Target, a copper(I)-binding protein from Hyphomicrobiales: MMPLSRSFRSLLAAGLIAAGGSAFAQGAGPIEVGDLTISHAWTRATPPGAPSAGGYLTISNAGSESDRLVSVSAPFAKESVVHSMSMQDGVMKMRAMSEGLEIQPGESVTLEPGGNHVMFMGLRSALTEGKSVPATLTFARAGKVEISLPTARIGATQPPEASK

Starting binder, a 119-residue nanobody (VHH): QVKLQESGGGLVQPGGSLRLSCASSVPVFRIYFFGWYRQAPGKQRELVAGILSDGSTDYADSVKGRFTISRDDAKNTVFLQMNSLTTEDTAVYYCNALLQTPPGELEYWGQGTQVTVSS

Modelled complex:
């Protein structure tokens, strides 16, 4: 009873995990992870010596269960956090989202300049316009996904596009 | 709390000039990037002019040669001189600041000032 049922379940699980050989997804088009779609991922260039940079993207949940962005990591930054932005009595307030960013079923959440965003802190080098940098998103249900962040010019409010 | 306050908007005829001001509640030397942005009705907000802490500037192609961004550290103020205005420059103009603080980079926006170019 005990050894046969455990062996069969373990073999099936191991096979599925090994099939995920594509380590890195590119940021050019939408990327799916579980029931989520990550789209319009980007960042902005920084001046030399800047200690931090913003990160932006859209998360859409086509599933029937909520999910939560619980952490972000990037090799170009010492640490990364998700910030919320709100207007209170005419004053912009920024707050770290210690419980993560929830994405309800059917919801799309956009991280953008002047709104909720990722903050990459302790930059190891400046972010250069026209070059992409990698980041890893960790979701409570969907798991980990690696994305590419094209770098727009300083002060951009939109993702970089094929330019003039 | 950081506050940015725009002023200097108004109604102007084509070919005219306006000077926008953005007063900052924190010393301008802590702001590594100041930007002037605009948003016309039904359009997305776009960067018009930016100035870095080292004094270097950048401009949108549509305003190069007509607009000048500058800063006055003693007054904690950033300016946008707008010359040779056309009806296509009609928009709400926003001041934006990027600061470095101990927790990291912070981004602040003003409430905007209306510029209307009309005969």
């Amino acid at each position: 009873m005990m050894p046969l049922s455990r062996s069969f379940r373990s073999l099936l699980a191991a096979g599925l995990i090994a099939a995920g050989g594509s380590a890195f997804a590119q940021g050019a088009g939408p990327i799916e992870v579980g029931d989520l779609t990550i789209s319009h991922a980007w960042t902005r260039a920084t001046p030399p010596g800047a200690p931090s940079a913003g990160g932006y993207l859209t998360i859409s949940n086509a599933g029937s269960e909520s999910d939560r962005l619980v952490s972000v990591s990037a090799p170009f930054a010492k640490e990364s956090v998700v910030h919320s932005m709100s207007m209170q009595d005419g004053v912009m307030k920024m707050r770290a989202m210690s419980e993560g960013l929830e994405i309800q079923p059917g919801e799309s959440v956009t991280l953008e300049p002047g709104g909720n965003h990722v903050m990459f802190m302790g930059l190891r080098s400046a972010l250069t316009e026209g070059k992409s940098v990698p980041a890893t998103l960790t979701f409570a249900r969907a798991g980990k996904v690696e994305i590419s962040l094209p770098t727009a010019r300083i002060g951009a409010t939109q993702p970089p596009e094929a330019s003039k | 709390q950081v506050k940015l306050q725009e002023s200097g908007g108004g109604l102007v005829q084509p070919g005219g000039s306006l000077r926008l001001s953005c007063a900052s509640s924190v010393p301008v030397f802590r702001i590594y990037f100041f930007g002037w942005y605009r948003q016309a009705p039904g359009k997305q907000r776009e960067l018009v002019a930016g100035i870095l802490s080292d004094g270097s500037t950048d401009y949108a192609d549509s305003v190069k040669g007509r607009f000048t961004i500058s800063r006055d550290d003693a007054k904690n103020t950033v300016f946008l001189q707008m010359n040779s205005l056309t009806t296509e420059d009609t928009a709400v103009y926003y001041c934006n600041a990027l600061l470095q603080t101990p927790p990291g980079e912070l981004e602040y926006w003003g409430q905007g000032t209306q510029v209307t170019v009309s005969s």

Numbering is sequential along each chain, with no antibody scheme. The site on the target combined strands, including R44, S52 to G54, V91 to M94, H117 and M119, with loops spanning A45 to P51, P113 to G114 and most of R153 to Q158.

All structures and binding outcomes here were computed, and none was tested experimentally. Each mutant was made from and compared with the parent, the best design so far. The first parent, the starting binder, could not be placed reliably on the target.

## Mutant 1

Q100->Y with E107->R was predicted to destabilize the complex. These swaps put an aromatic ring and a charge reversal into the binder's CDR3. Neither design had a trustworthy pose, so contacts could not explain the drop.

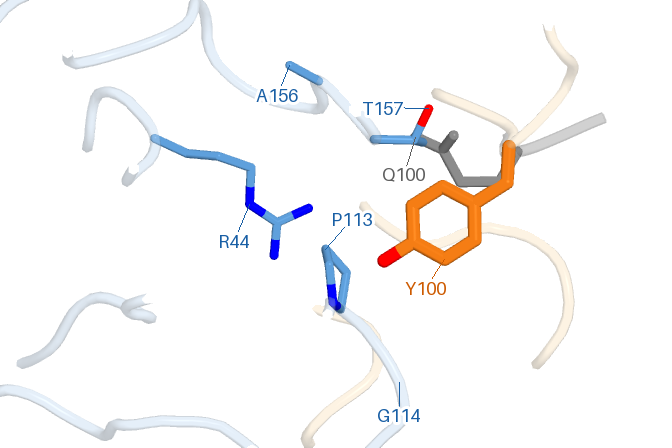
Q100->Y near target R44, P113 and G114, with the old binder laid onto the new pose (old side chain gray, new orange, target blue). Here and below, any dashes link polar atoms that lie close in one sampled model; the text counts only contacts that most of the models share.

## Mutant 2

For L98->F with E107->D, the predicted call was essentially no change in binding. Enlarging one CDR3 hydrophobe and shortening an acid left the binder's position unresolved, and the parent stayed.

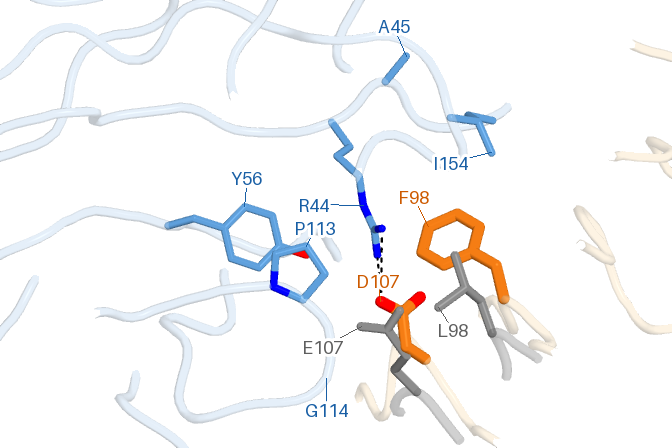
L98->F and E107->D with target R44, Y56 and I154.

## Mutant 3

After F33->H and G104->F, predicted binding was tentatively reduced. CDR1 gained a smaller, more polar ring, and CDR3 traded a flexible glycine for bulk. There were no dependable contacts to interpret.

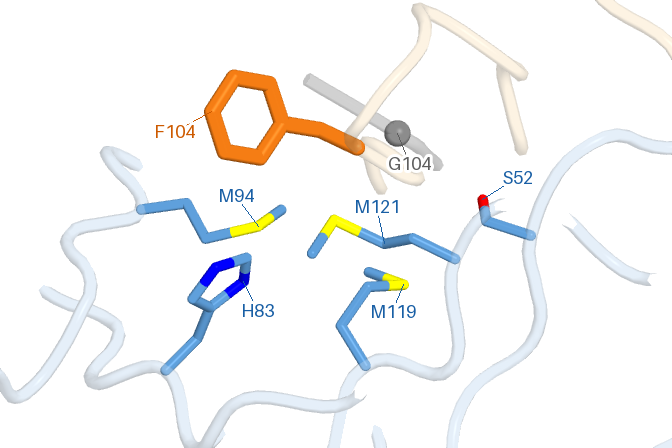
G104->F with target M94, M119 and M121.

## Mutant 4

With L98->K and Y108->R, the modelled interface was likely about equal to the parent's. Two added positive charges in CDR3 did not settle the pose, and neither was kept.

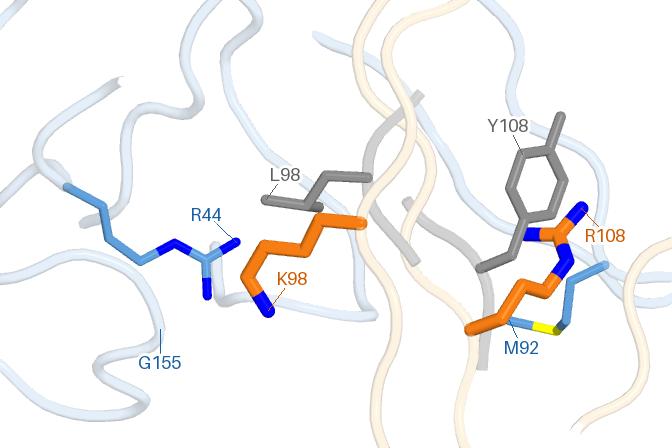
L98->K and Y108->R with target R44, M92 and G155.

## Mutant 5

Swapping in L52->R and L98->E left a weaker predicted binder. Leucines in the binder's CDR2 and CDR3 became charged, but with placement still uncertain, the cause was unclear.

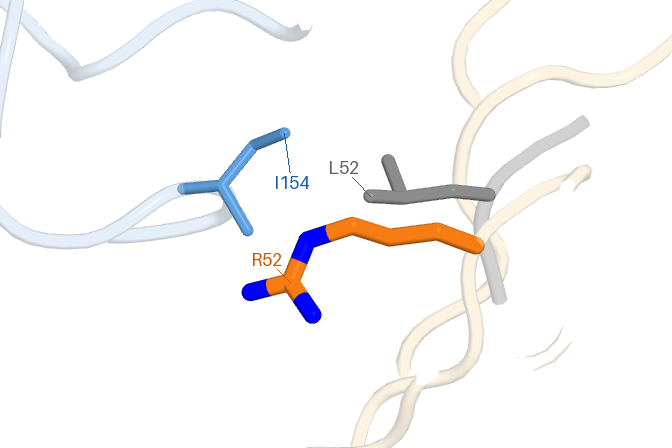
L52->R with target I154.

## Mutant 6

G104->I with E107->Q destabilized the modelled complex. CDR3 gained a branched side chain and lost a negative charge, again without a credible binding mode to explain the result.

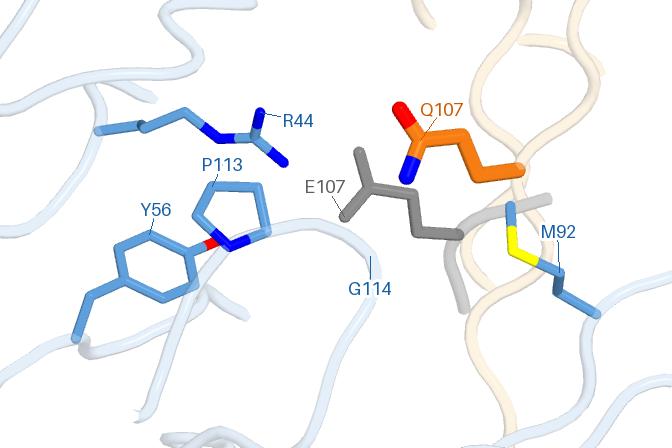
E107->Q with target R44, Y56 and M92.

## Mutant 7

The prediction for Y32->I with L106->K was reduced binding. CDR1 lost a ring and CDR3 exchanged a hydrophobe for a charge. The pose remained too doubtful to blame either swap.

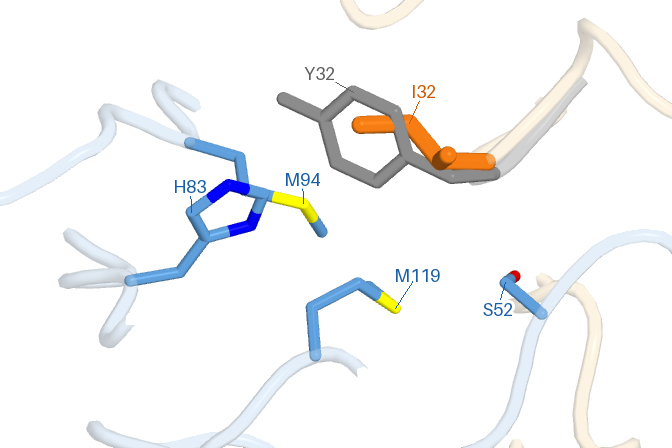
Y32->I with target S52, M94 and M119, the old binder laid onto the new pose.

## Mutant 8

After F33->W and P103->S, predicted binding tentatively improved, and a defined pose emerged. The binder's W33, in CDR1, lay against target I154 and G155, while its S103, in CDR3, only grazed target H83, M94 and M121.

A broad indole plausibly suited this loop, where glycine leaves the backbone accessible. Removing proline may also have freed CDR3, so neither swap could take sole credit. This mutant became the parent.

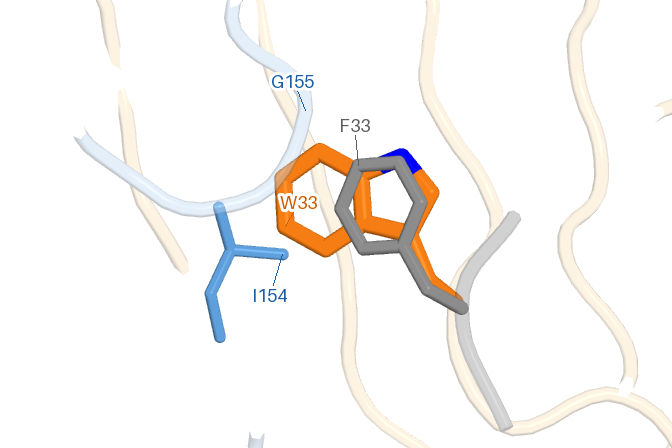
F33->W with target I154 and G155.

## Mutant 9

With L52->V and E107->N, the modelled interface was likely worse than the parent's. The binder's L52 had rested on target I154, and its E107 had formed a salt bridge with target R44. The mutant could no longer be placed reliably, perhaps because valine has less reach and asparagine lacks the charge to pair with arginine.

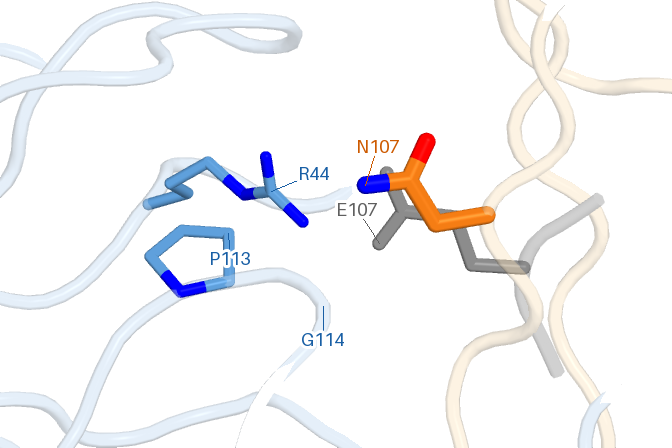
E107->N with target R44, P113 and G114.

## Mutant 10

Swapping in D58->Y and Q100->E left a far weaker predicted binder. The parent's D58, in CDR2, had paired with target R153. Its Q100 had touched target P51 and hydrogen-bonded to target S52, including the backbone. The defined pose vanished, which could reflect the lost salt bridge, a charge placed against an uncharged patch, or both.

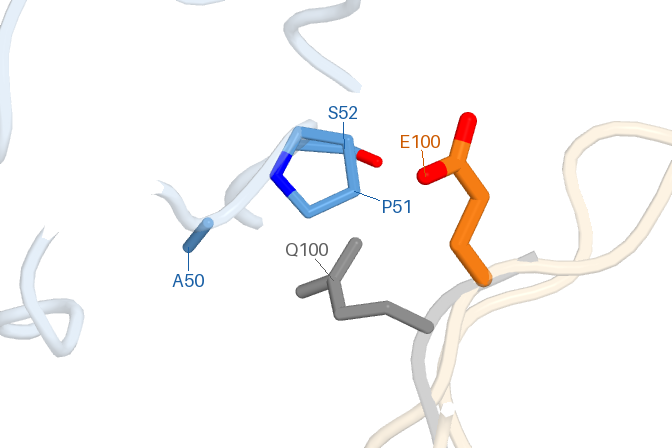
Q100->E with target A50, P51 and S52.

## Mutant 11

W33->Y with S103->P was predicted to destabilize the complex greatly. The parent's W33 had covered target I154 and G155, and its S103 had made only glancing contacts, whereas the mutant had no reliable placement. Tyrosine may have offered too little surface, or the restored proline may have constrained CDR3.

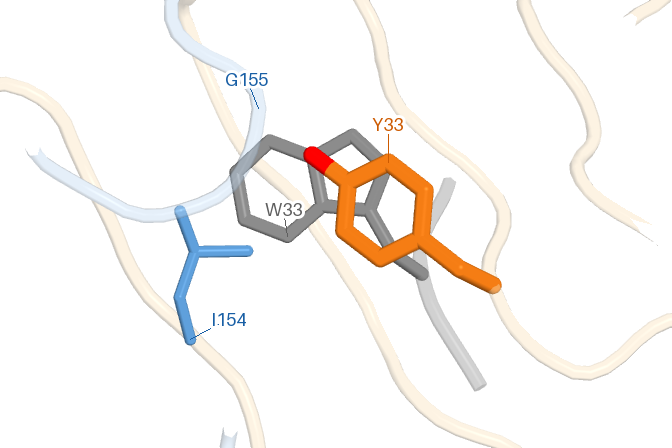
W33->Y with target I154 and G155.

## Mutant 12

For F29->S with Q100->S, the predicted call was enhanced binding. Binder position 29, in CDR1, had no consistent target contact before or after. The binder's S100 kept glutamine's contact with target P51 and hydrogen bonds to S52, and also touched A50.

Elsewhere, the backbones of binder T101 and G104 gained hydrogen bonds to target S52, and binder Y32 reached target I154, while binder Y37 left target G155. Serine may have let CDR3 settle closer, though an indirect effect of S29 remained possible. Both swaps were carried forward.

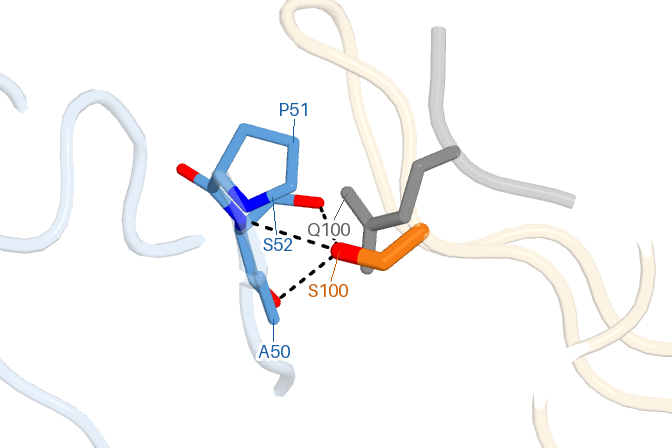
Q100->S with target A50, P51 and S52.

## Mutant 13

After Y32->I and E105->M, predicted binding was tentatively reduced. The binder's I32 still met target P47 and I154, as tyrosine had. Its M105 retained the backbone hydrogen bond to target S52 and the contact with M119, and added A53, but lost glutamate's salt bridge to R44. That loss was a plausible cause, as was the smaller surface of I32.

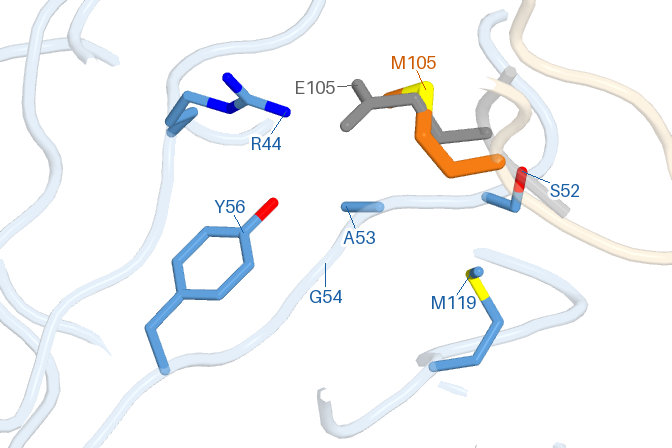
E105->M with target R44, S52, A53 and M119.

## Mutant 14

With L52->M and S100->T, the modelled interface was likely poorer than the parent's. The binder's M52 only brushed target I154, where leucine had sat snugly. Its T100 kept target P51 but gave up A50 and the hydrogen bonds to S52. Both swaps were conservative, suggesting that side-chain shape mattered at one or both positions.

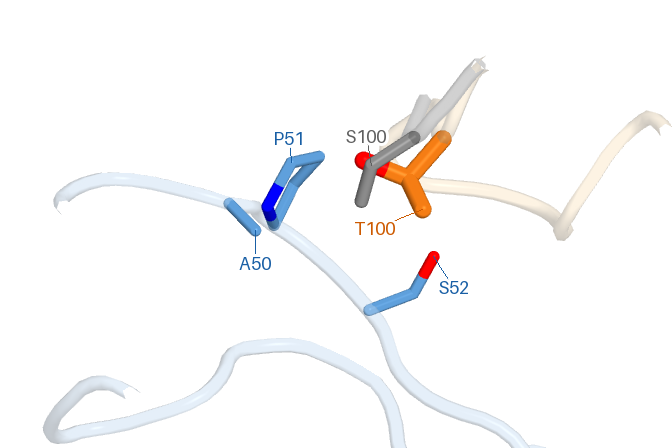
S100->T with target A50, P51 and S52.

## Mutant 15

Swapping in S100->M and L106->F left a far stronger predicted binder, with a shifted pose. The binder's L106 had merely skimmed target M94, whereas F106 nestled against target S52, A53, G54, H117 and M119. Small residues flanked by histidine and methionine plausibly made a good seat for a flat ring. Binder M100 gave up target P51 and the S52 hydrogen bonds to lie along G49 and A50.

The binder's framework W109 gained target M92 and G114. Three binder contacts were lost: L47 with target R153, the T101 backbone bond to target S52, and the E105 salt bridge to target R44. Broader nonpolar contact apparently outweighed these losses, although neither swap was tested alone. This mutant became the parent.

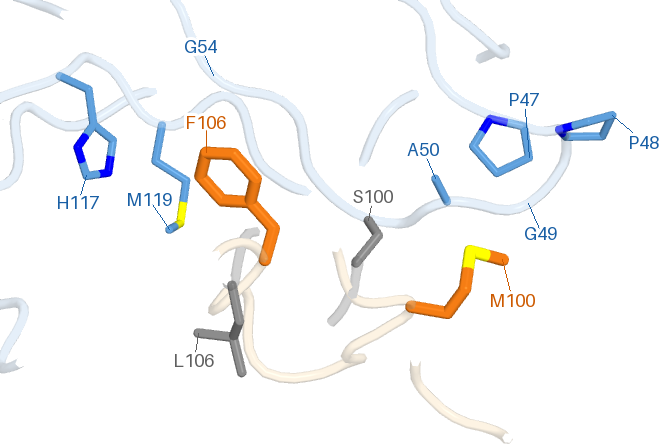
S100->M and L106->F with target G49, A50, G54, H117 and M119.

## Mutant 16

W33->F with F106->L greatly destabilized the predicted complex. Both reversions shrank side chains that had met the target, W33 at I154 and G155 and F106 around G54 and M119, and the pose became indeterminate. Since L106 had supported a pose in earlier parents, losing tryptophan was a reasonable suspect, but the effects were not separated.

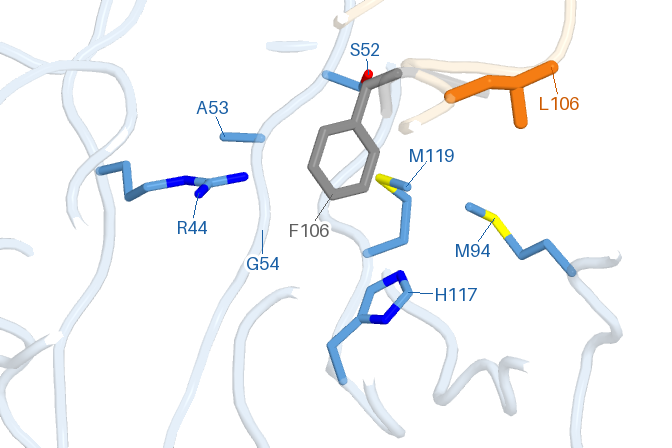
F106->L with target A53, G54, H117 and M119.

## The resulting design

Mutant 15 was the best overall, with a confidently modelled interface and far better predicted binding than the start. It carried F29->S, F33->W, Q100->M, P103->S and L106->F.

Final binder: QVKLQESGGGLVQPGGSLRLSCASSVPVSRIYWFGWYRQAPGKQRELVAGILSDGSTDYADSVKGRFTISRDDAKNTVFLQMNSLTTEDTAVYYCNALLMTPSGEFEYWGQGTQVTVSS

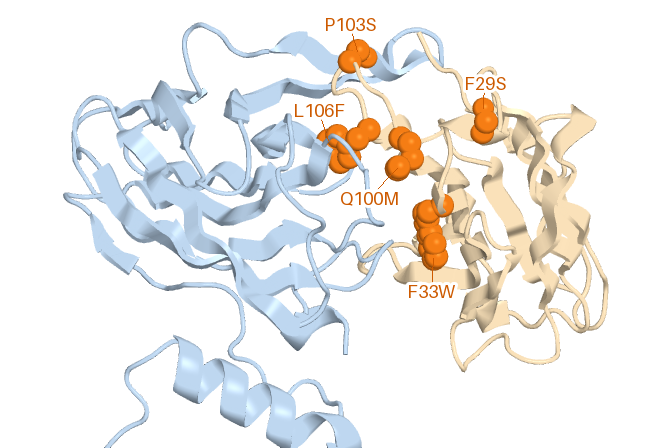
The whole final complex, with the target pale blue, the binder pale orange and side chains differing from the start as orange spheres.

## What the target wanted

The predictions favored nonpolar cover over two target patches. The loop at I154 and G155 took the binder's W33, with Y32 and L52 also against I154. The strands around G54, H117 and M119 took a phenyl ring at binder position 106. Nearby, position 100 did well with hydrogen-bonding serine or, alongside F106 in the shifted pose, with methionine.

The models also favored acids facing the target's arginines: binder D58 at R153 and binder E107 at R44. Binder Y108 and W109 covered target M92, while binder framework residues Y37, Q44 and R45 hydrogen-bonded to target G155, T157 and Q158.

The predictions argued against smaller rings at binder position 33, replacing L52, removing the D58 or E107 charge, restoring P103 or L106, and placing glutamate or threonine at 100. Every swap was tested in a pair, so each of these preferences remained an inference.